Client: The target is a bacterial YgiT-type zinc finger protein: MAEVPQFETVDDEVEFWETHSTADYWDDMEKAEFQLEPHRNLLHPKLIFLADRPARCPRCHHEVDEVFIQFVAMQDGRLVMIRDVPALRCRVNGHEYMLERTLDQVEHVLNLENLQKLRPAEMLHVPVFKLGVAA

The starting minibinder is: HRLVPVTVRLSNGRSPMTYAVLEDEIPAFLRSIARRMERYGYDRAEVRLSPRLSVILYRDAGGRIRARVERR

Folding the sequences together gives this model.
């Protein structure tokens, strides 16, 4: 029952899975992992998405703790910060995870901010430097 | 358990966002994007999985969210 509401119709879900050429592409991606040229400037390079709450850290199997983090996004050239975002952190190795329901809440805030329907809790003043000054 | 940098461009005018997603969680991540499209009314999302591979989520004429794979 819960899986059906993820798409409006069974046809959407079937079409999605029938494009399991995505799965074929997963195989190609795994074989060609070295062809991925990700931008190394991920806004949250250590924050990992998980669909469901894990019992233990998915990467190292140690216990995870509930923590709160700051989430920063760039929206149309603007920096937006969301504080008190729930996350999980591996107790031993510090791997950090965000759950689907938390990402949905973050996206909701970002959407309201983009529509100018949300008052910020505070405004930050961010210093800006030009490269030639440090040389 | 490989991490994949996944870049999402929504049809709402916002800058693309990049997430770190475990390889085996990518299908669930795609479903999460589709749910957000339904909830917030976006008509299209481009989910870039590699320089040459994207999944396009779109609303068809019947209002259903569908997916296609694009290779460059």
């Amino acid at each position: 029952m819960a899986e059906v509401p993820q798409f409006e119709t069974v046809d959407d879900e079937v079409e999605f899975w029938e494009t399991h050429s995505t799965a074929d592409y997963w195989d190609d991606m795994e074989k060609a992992e070295f062809q991925l040229e990700p931008h190394r400037n991920l806004l949250h390079p250590k924050l990992i998405f998980l669909a469901d709450r894990p019992a233990r850290c998915p990467r190292c199997h140690h216990e995870v703790d509930e923590v709160f983090i700051q989430f920063v996004a760039m929206q149309d050239g603007r920096l937006v910060m969301i504080r008190d975002v729930p996350a999980l952190r591996c107790r031993v190795n510090g791997h950090e995870y965000m759950l689907e329901r938390t990402l949905d809440q973050v996206e909701h805030v970002l959407n309201l901010e983009n529509l100018q329907k949300l008052r910020p809790a505070e405004m930050l003043h961010v210093p800006v430097f030009k490269l030639g000054v440090a040389a | 358990h490989r991490l994949v940098p996944v870049t999402v461009r929504l049809s709402n005018g916002r800058s693309p966002m990049t997430y770190a997603v475990l390889e085996d969680e990518i299908p669930a991540f795609l479903r999460s994007i589709a749910r957000r499209m339904e909830r917030y009314g976006y008509d299209r999302a481009e989910v870039r999985l590699s320089p040459r591979l994207s999944v396009i989520l779109y609303r068809d004429a019947g209002g259903r969210i569908r997916a296609r794979v694009e290779r460059r």

Consultant: Every structure and outcome here is a computed prediction, not a laboratory measurement.

Client: Is E23R, in the binder's first helix, an upgrade?

Consultant: No, more of a predicted sidegrade. Neither the starting design nor this charge-reversed mutant settles convincingly on the target, so the start remains the incumbent.

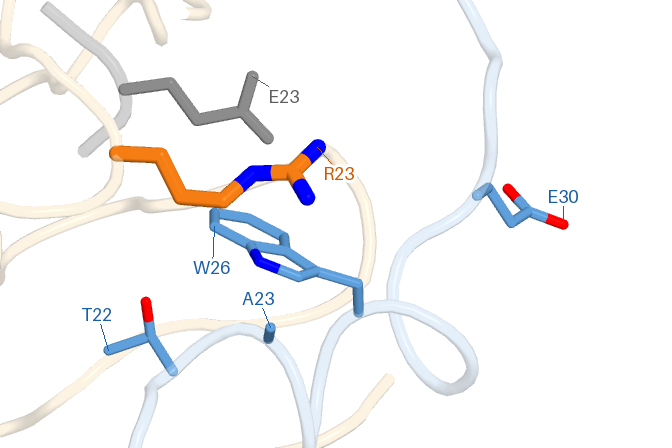
E23R is shown near target T22, A23 and W26, with the old side chain gray, the new one orange and target residues blue. The close-ups each come from a single predicted structure, whose polar contacts are dashed; a bond that most other predictions lack is treated as absent in the text.

Client: Does the loop change R14Q improve on the incumbent?

Consultant: No, it is a predicted step backward. It removes a positive charge, but with neither design reliably placed, contacts cannot explain the drop.

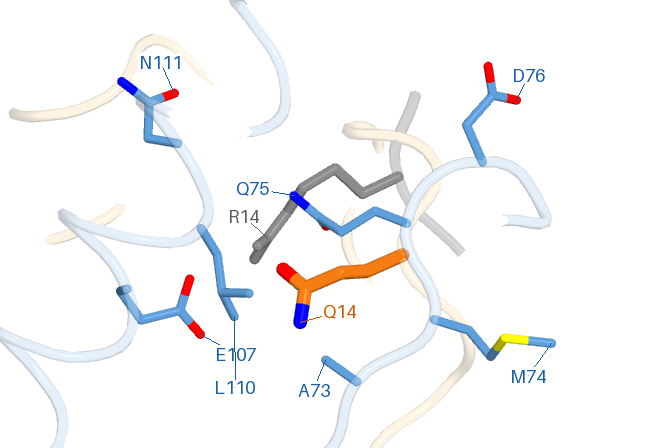
R14Q is shown near target Q75, E107 and N111.

Client: Should I worry that R35K might wreck binding?

Consultant: No, it seems to leave predicted binding alone. This helix position stays positive, and the binder's placement stays uncertain.

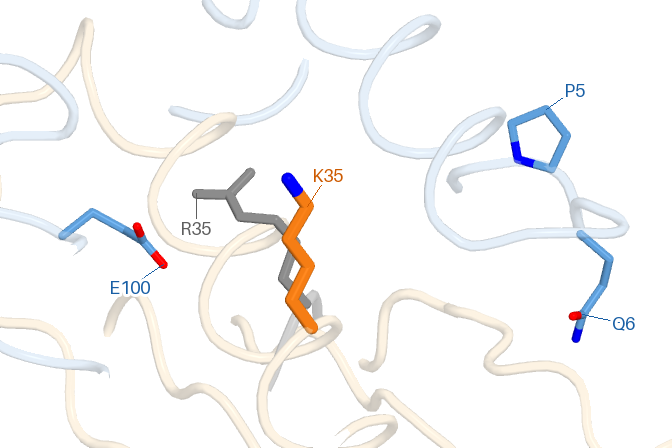
R35K is shown near target P5, Q6 and E100.

Client: Does the L53Y mutant retain less affinity than the incumbent?

Consultant: No, it is expected to retain about the same. An aromatic ring on the fourth strand still yields no dependable arrangement.

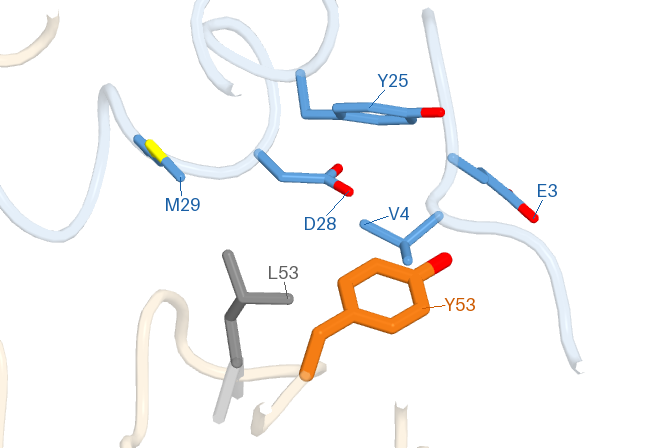
L53Y is shown near target Y25, D28 and M29.

Client: Is G13R+S15T a gain-of-affinity pair?

Consultant: No, predicted affinity is essentially unchanged. The loop gains charge and bulk without finding a definite site, so the start still stands.

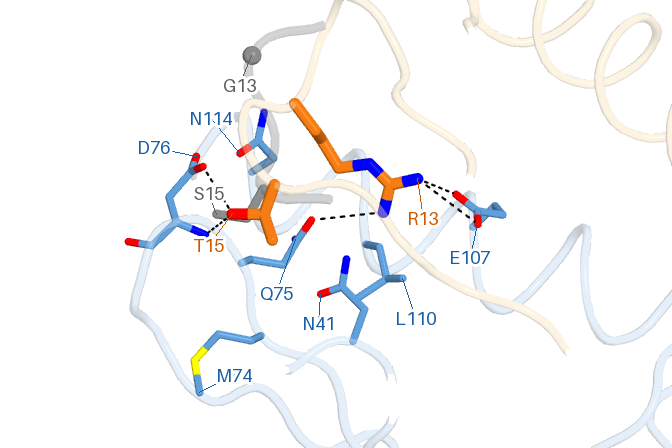
G13R+S15T is shown near target M74, Q75 and D76.

Client: Is E25Q an upgrade?

Consultant: Yes, a large predicted upgrade, and the new incumbent. The binder now docks convincingly, with Q25 in its helix resting against target L50 and hydrogen-bonding to the backbone of target A51. Glutamine's neutral amide can donate a hydrogen bond, which charged glutamate cannot, and is probably easier to bury beside leucine.

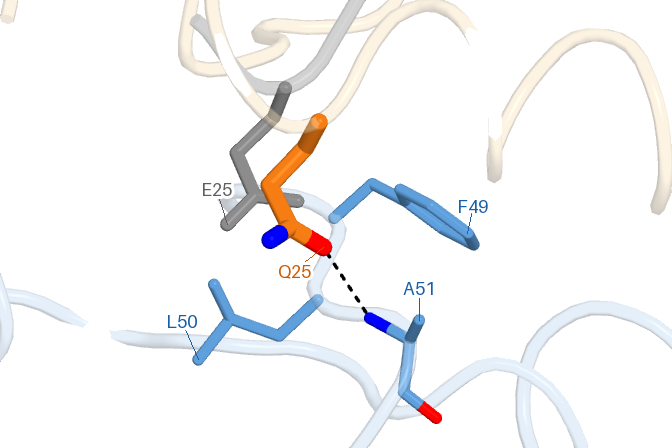
E25Q is shown near target F49, L50 and A51.

Client: Is L3F+S15D an improvement on that?

Consultant: No, a predicted step backward. On the first strand, F3 keeps leucine's contact with target I48 and adds P58 and R59. In the loop, however, D15 loses serine's hydrogen bond to the backbone of target D76, and may be repelled by that acid. The binder's second strand gains contacts with target L47 but loses others with A73 and I48. Neither change can be blamed alone.

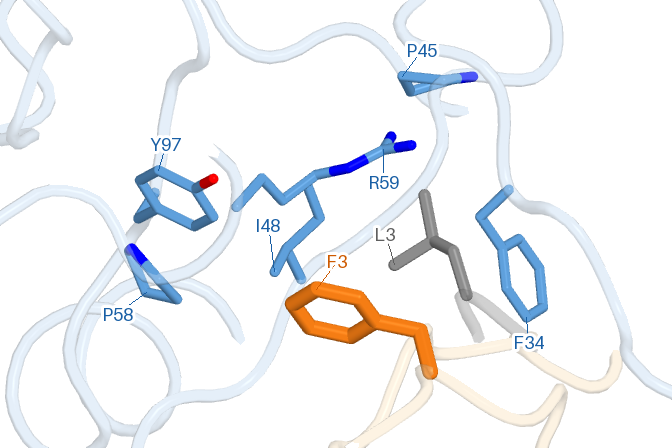
L3F is shown near target I48, P58 and R59.

Client: I'm worried L30W might wreck binding. Should I be?

Consultant: Yes, binding is predicted to worsen. L30, in the helix, only grazes target W17, whereas tryptophan presses against both E13 and W17. The extra contact does not explain the loss, though the ring may be too bulky here.

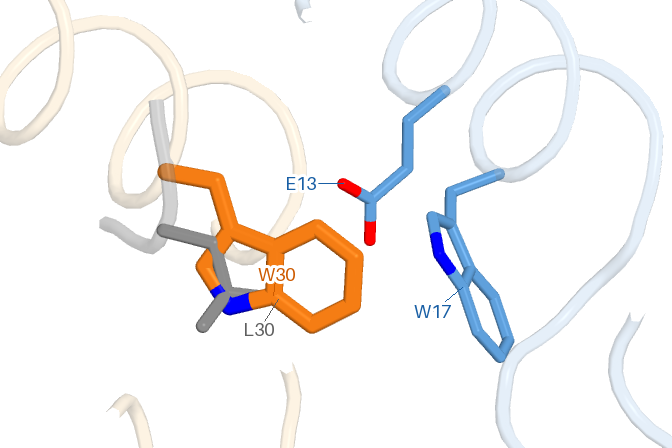
L30W is shown near target E13 and W17.

Client: Does R35Q+E38D retain less affinity?

Consultant: Yes, it is predicted to retain less. Binder R35 forms a salt bridge with target E100 that neutral glutamine cannot keep, while position 38 has no lasting contact either way. Binder N12 and R14 also lose contacts with target N111 and N114 as their loop rearranges. The missing bridge is a plausible cause, though this pair does not isolate it.

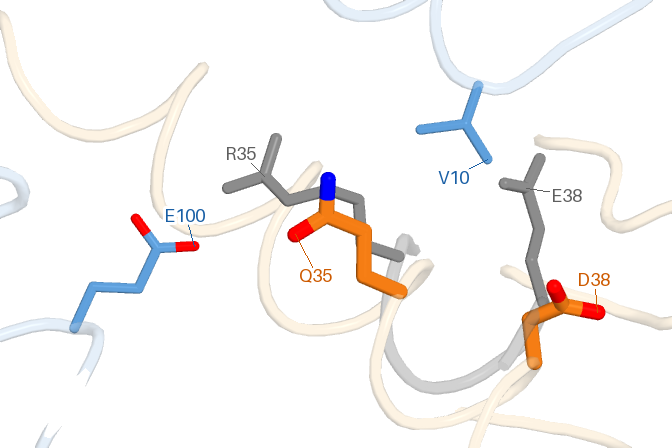
R35Q+E38D is shown near target V10 and E100.

Client: Does L10Y+Y40F gain affinity?

Consultant: Yes, predicted affinity improves, and both changes enter the incumbent. Position 10, on the first strand, only brushes target E107 before and after. In the helix, F40 gives up tyrosine's hydrogen bond to target H108 but still lies against it, and nearby binder R36 gains a salt bridge with target D104. That bridge may help, but the credit belongs to the pair.

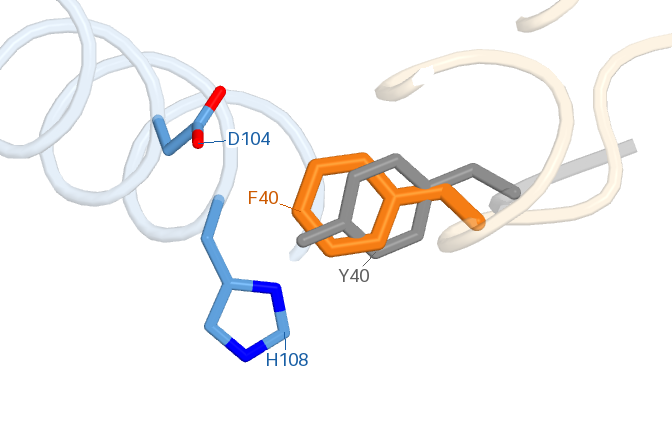
Y40F is shown near target D104 and H108.

Client: Is N12T an upgrade?

Consultant: No, a predicted sidegrade, so N12 stays. Threonine loses this loop residue's hydrogen bonds to target N111 and N114, and binder R39 loses its salt bridge to target D104, while binder S15 gains contact with target Q75. The lost bonds appear dispensable or compensated.

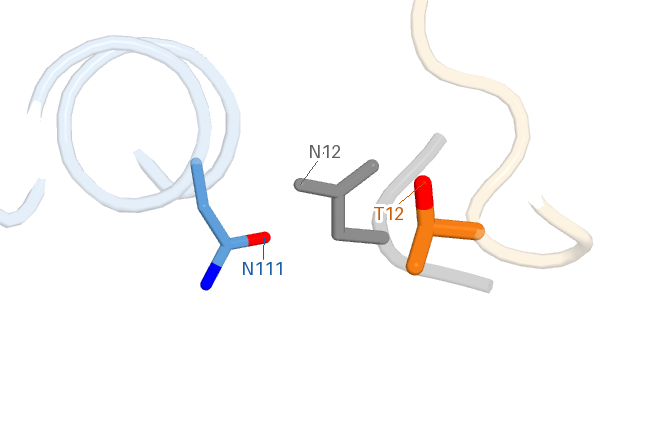
N12T is shown near target N111.

Client: Does L53M improve on the incumbent?

Consultant: No, the two are predicted to be roughly equal. Flexible methionine nestles against target M29, which leucine scarcely reaches, but this brings no evident benefit and is not kept.

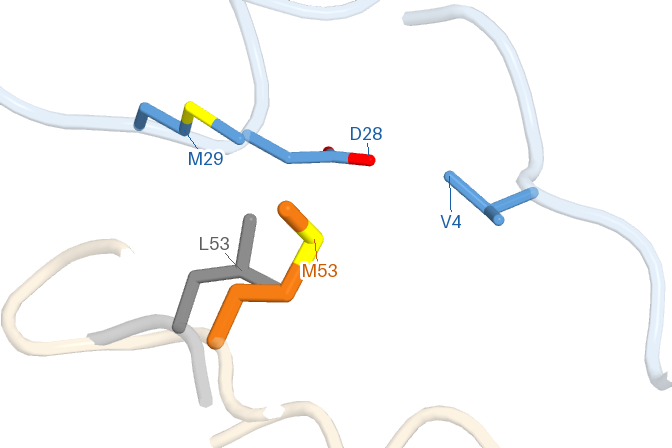
L53M is shown near target V4, D28 and M29.

Client: Should I worry about H1N+P27S?

Consultant: No, it is expected to enhance binding, and it becomes the incumbent. The binder's first residue makes no steady contact in either form. P27 only skims target V14 and W17, whereas S27 sits against E18. Replacing proline restores a backbone NH and may relax the helix, though H1N could also contribute.

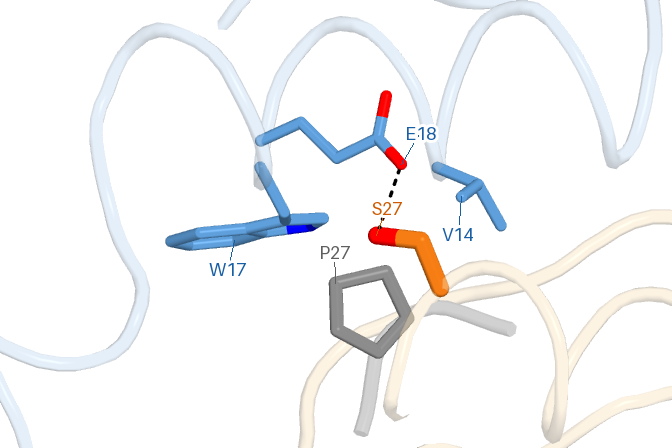
P27S is shown near target V14, W17 and E18.

Client: Does Q25E+S27P, restoring two starting residues, retain less affinity?

Consultant: Yes, less is predicted. E25 still touches target L50 but loses the hydrogen bond to A51, and P27 loses the contact with target E18. The binder shifts, and its S15 drops a hydrogen bond to target D76. This fits the earlier gains without separating the two positions.

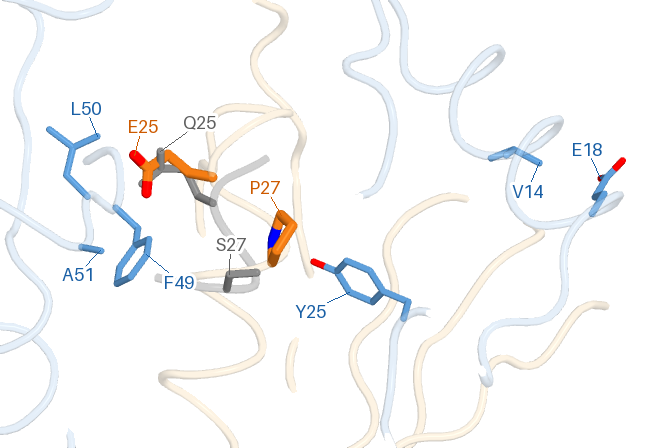
Q25E+S27P is shown near target E18, L50 and A51.

Client: Is Y19N+A67N a gain-of-affinity pair?

Consultant: No, predicted affinity falls sharply, and no reliable docking remains. In the incumbent, Y19 on the second strand leans on target L103 and hydrogen-bonds to E107, while A67 on the fifth strand fits against target E13. Asparagine probably lacks tyrosine's reach and may crowd alanine's spot. Either or both could be responsible.

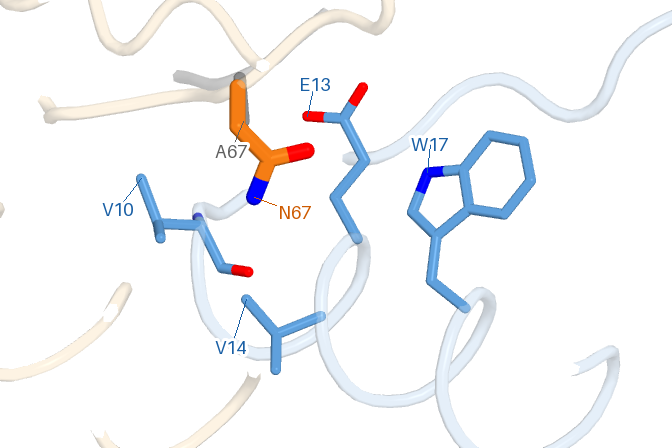
A67N, laid onto the incumbent's pose, is shown near target V10, E13 and V14.

Client: Is I33A an upgrade?

Consultant: No, another predicted sidegrade, and it is not kept. This helix position has no steady target contact with either side chain. Small adjustments elsewhere, including a new hydrogen bond from binder S32 to target E100, bring no net gain.

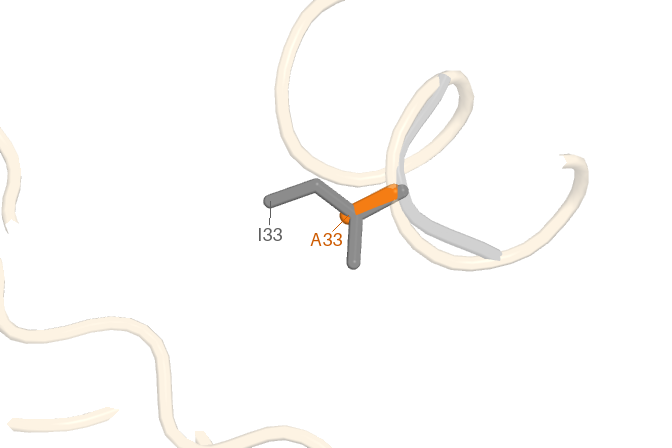
I33A is shown with no target residue close enough to draw.

Client: Is R14V+E23I an improvement?

Consultant: No, a large predicted step backward, leaving the binder without a clear placement. The incumbent's R14 forms a salt bridge with target E107, hydrogen-bonds to Q75 and lies along L110, N111 and N114, while its E23 hardly reaches target A23 and W26. Valine has neither arginine's length nor its charge. Since R14Q alone also fared worse, I suspect position 14, though E23I is not isolated.

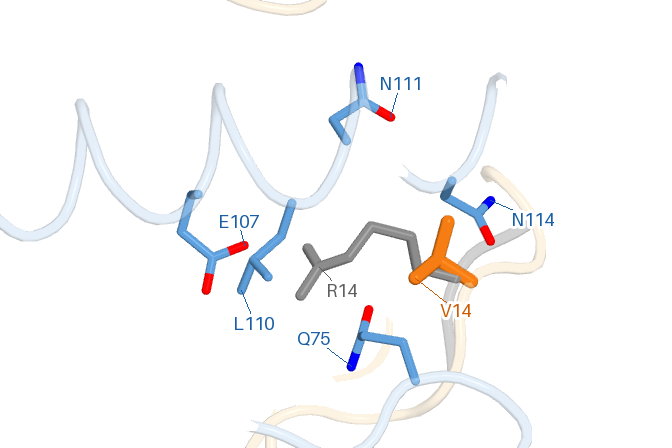
R14V, laid onto the incumbent's pose, is shown near target Q75, E107 and L110.

Client: Might R35Y wreck binding?

Consultant: It is predicted to weaken it. Tyrosine loses the salt bridge to target E100 and merely grazes D104. The binder shifts, shedding contacts with target R59, E18 and F49. Both mutants with a neutral residue here fare worse, which suggests the charge matters. Lysine made no difference, but in a design that had no settled pose.

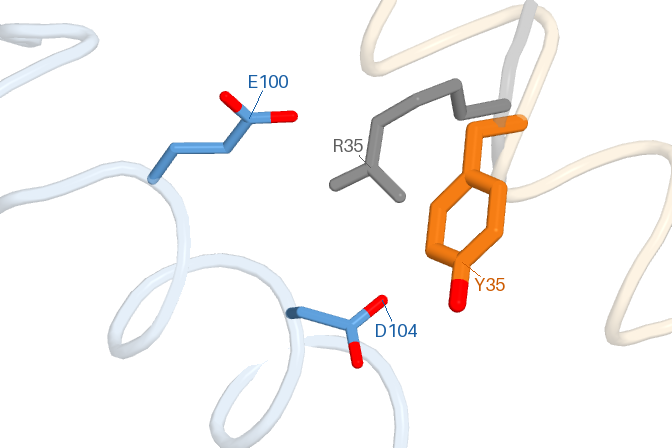
R35Y is shown near target E100 and D104.

Client: Does Y42W retain less affinity?

Consultant: No, it is predicted to hold more, and it becomes the incumbent. In the loop after the helix, tyrosine's hydrogen bond to target N111 gives way to tryptophan stacked against that residue. The broader ring may cover this spot better, despite lost contacts with target W26 and E18 elsewhere.

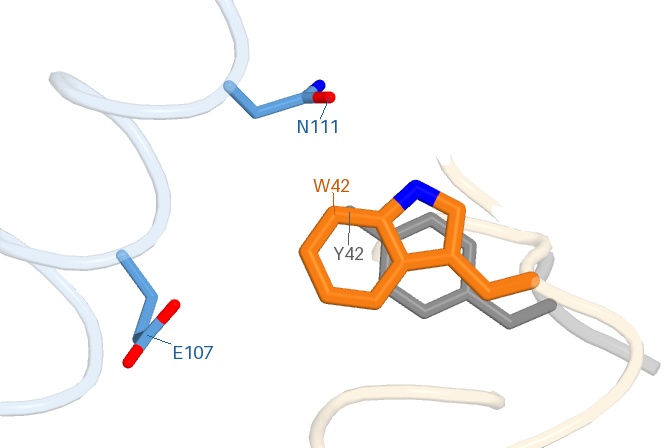
Y42W is shown near target E107 and N111.

Client: Which design is best overall?

Consultant: That last mutant, which carries H1N+L10Y+E25Q+P27S+Y40F+Y42W. It has a confident modelled interface and is predicted to bind far better than the start.

Its sequence is: NRLVPVTVRYSNGRSPMTYAVLEDQISAFLRSIARRMERFGWDRAEVRLSPRLSVILYRDAGGRIRARVERR

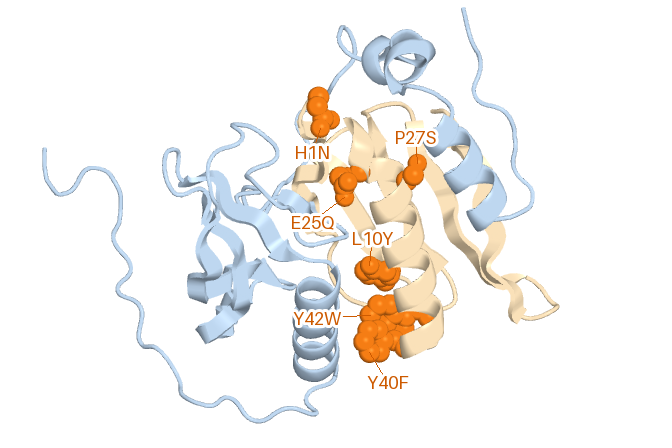
The whole final complex is shown with the target pale blue, the binder pale orange and side chains that differ from the start as orange spheres.

Client: What does this target want from a binder?

Consultant: The predictions favor a neutral hydrogen-bond donor at binder position 25, glutamine here, against target L50 and the A51 backbone. Beside it, the binder's second strand pairs with the target through backbone hydrogen bonding between binder A20 and target F49. Nonpolar binder residues L3, V21, L22 and F29 cover target I48 and F49, although most were never varied.

Along the target's acidic helix, the predictions favor long, positive side chains: binder R14 to target E107, R35 to E100 and R36 to D104. Aromatics suit the same helix, with binder Y19 at target L103 and E107, F40 at H108 and W42 at N111. Serine is favored at binder positions 15 and 27, with small alanine at 67, though the evidence for those, and for Y19 and F40, comes from paired changes.

The predictions argue against removing the charge at binder positions 14 or 35, placing acids at 15 or 25, restoring proline at 27 or putting tryptophan at 30. Positions 12, 33 and 53 tolerate the changes tried. Added contact alone is no guide: tryptophan at 30 and methionine at 53 both touch more of the target without improving predicted binding.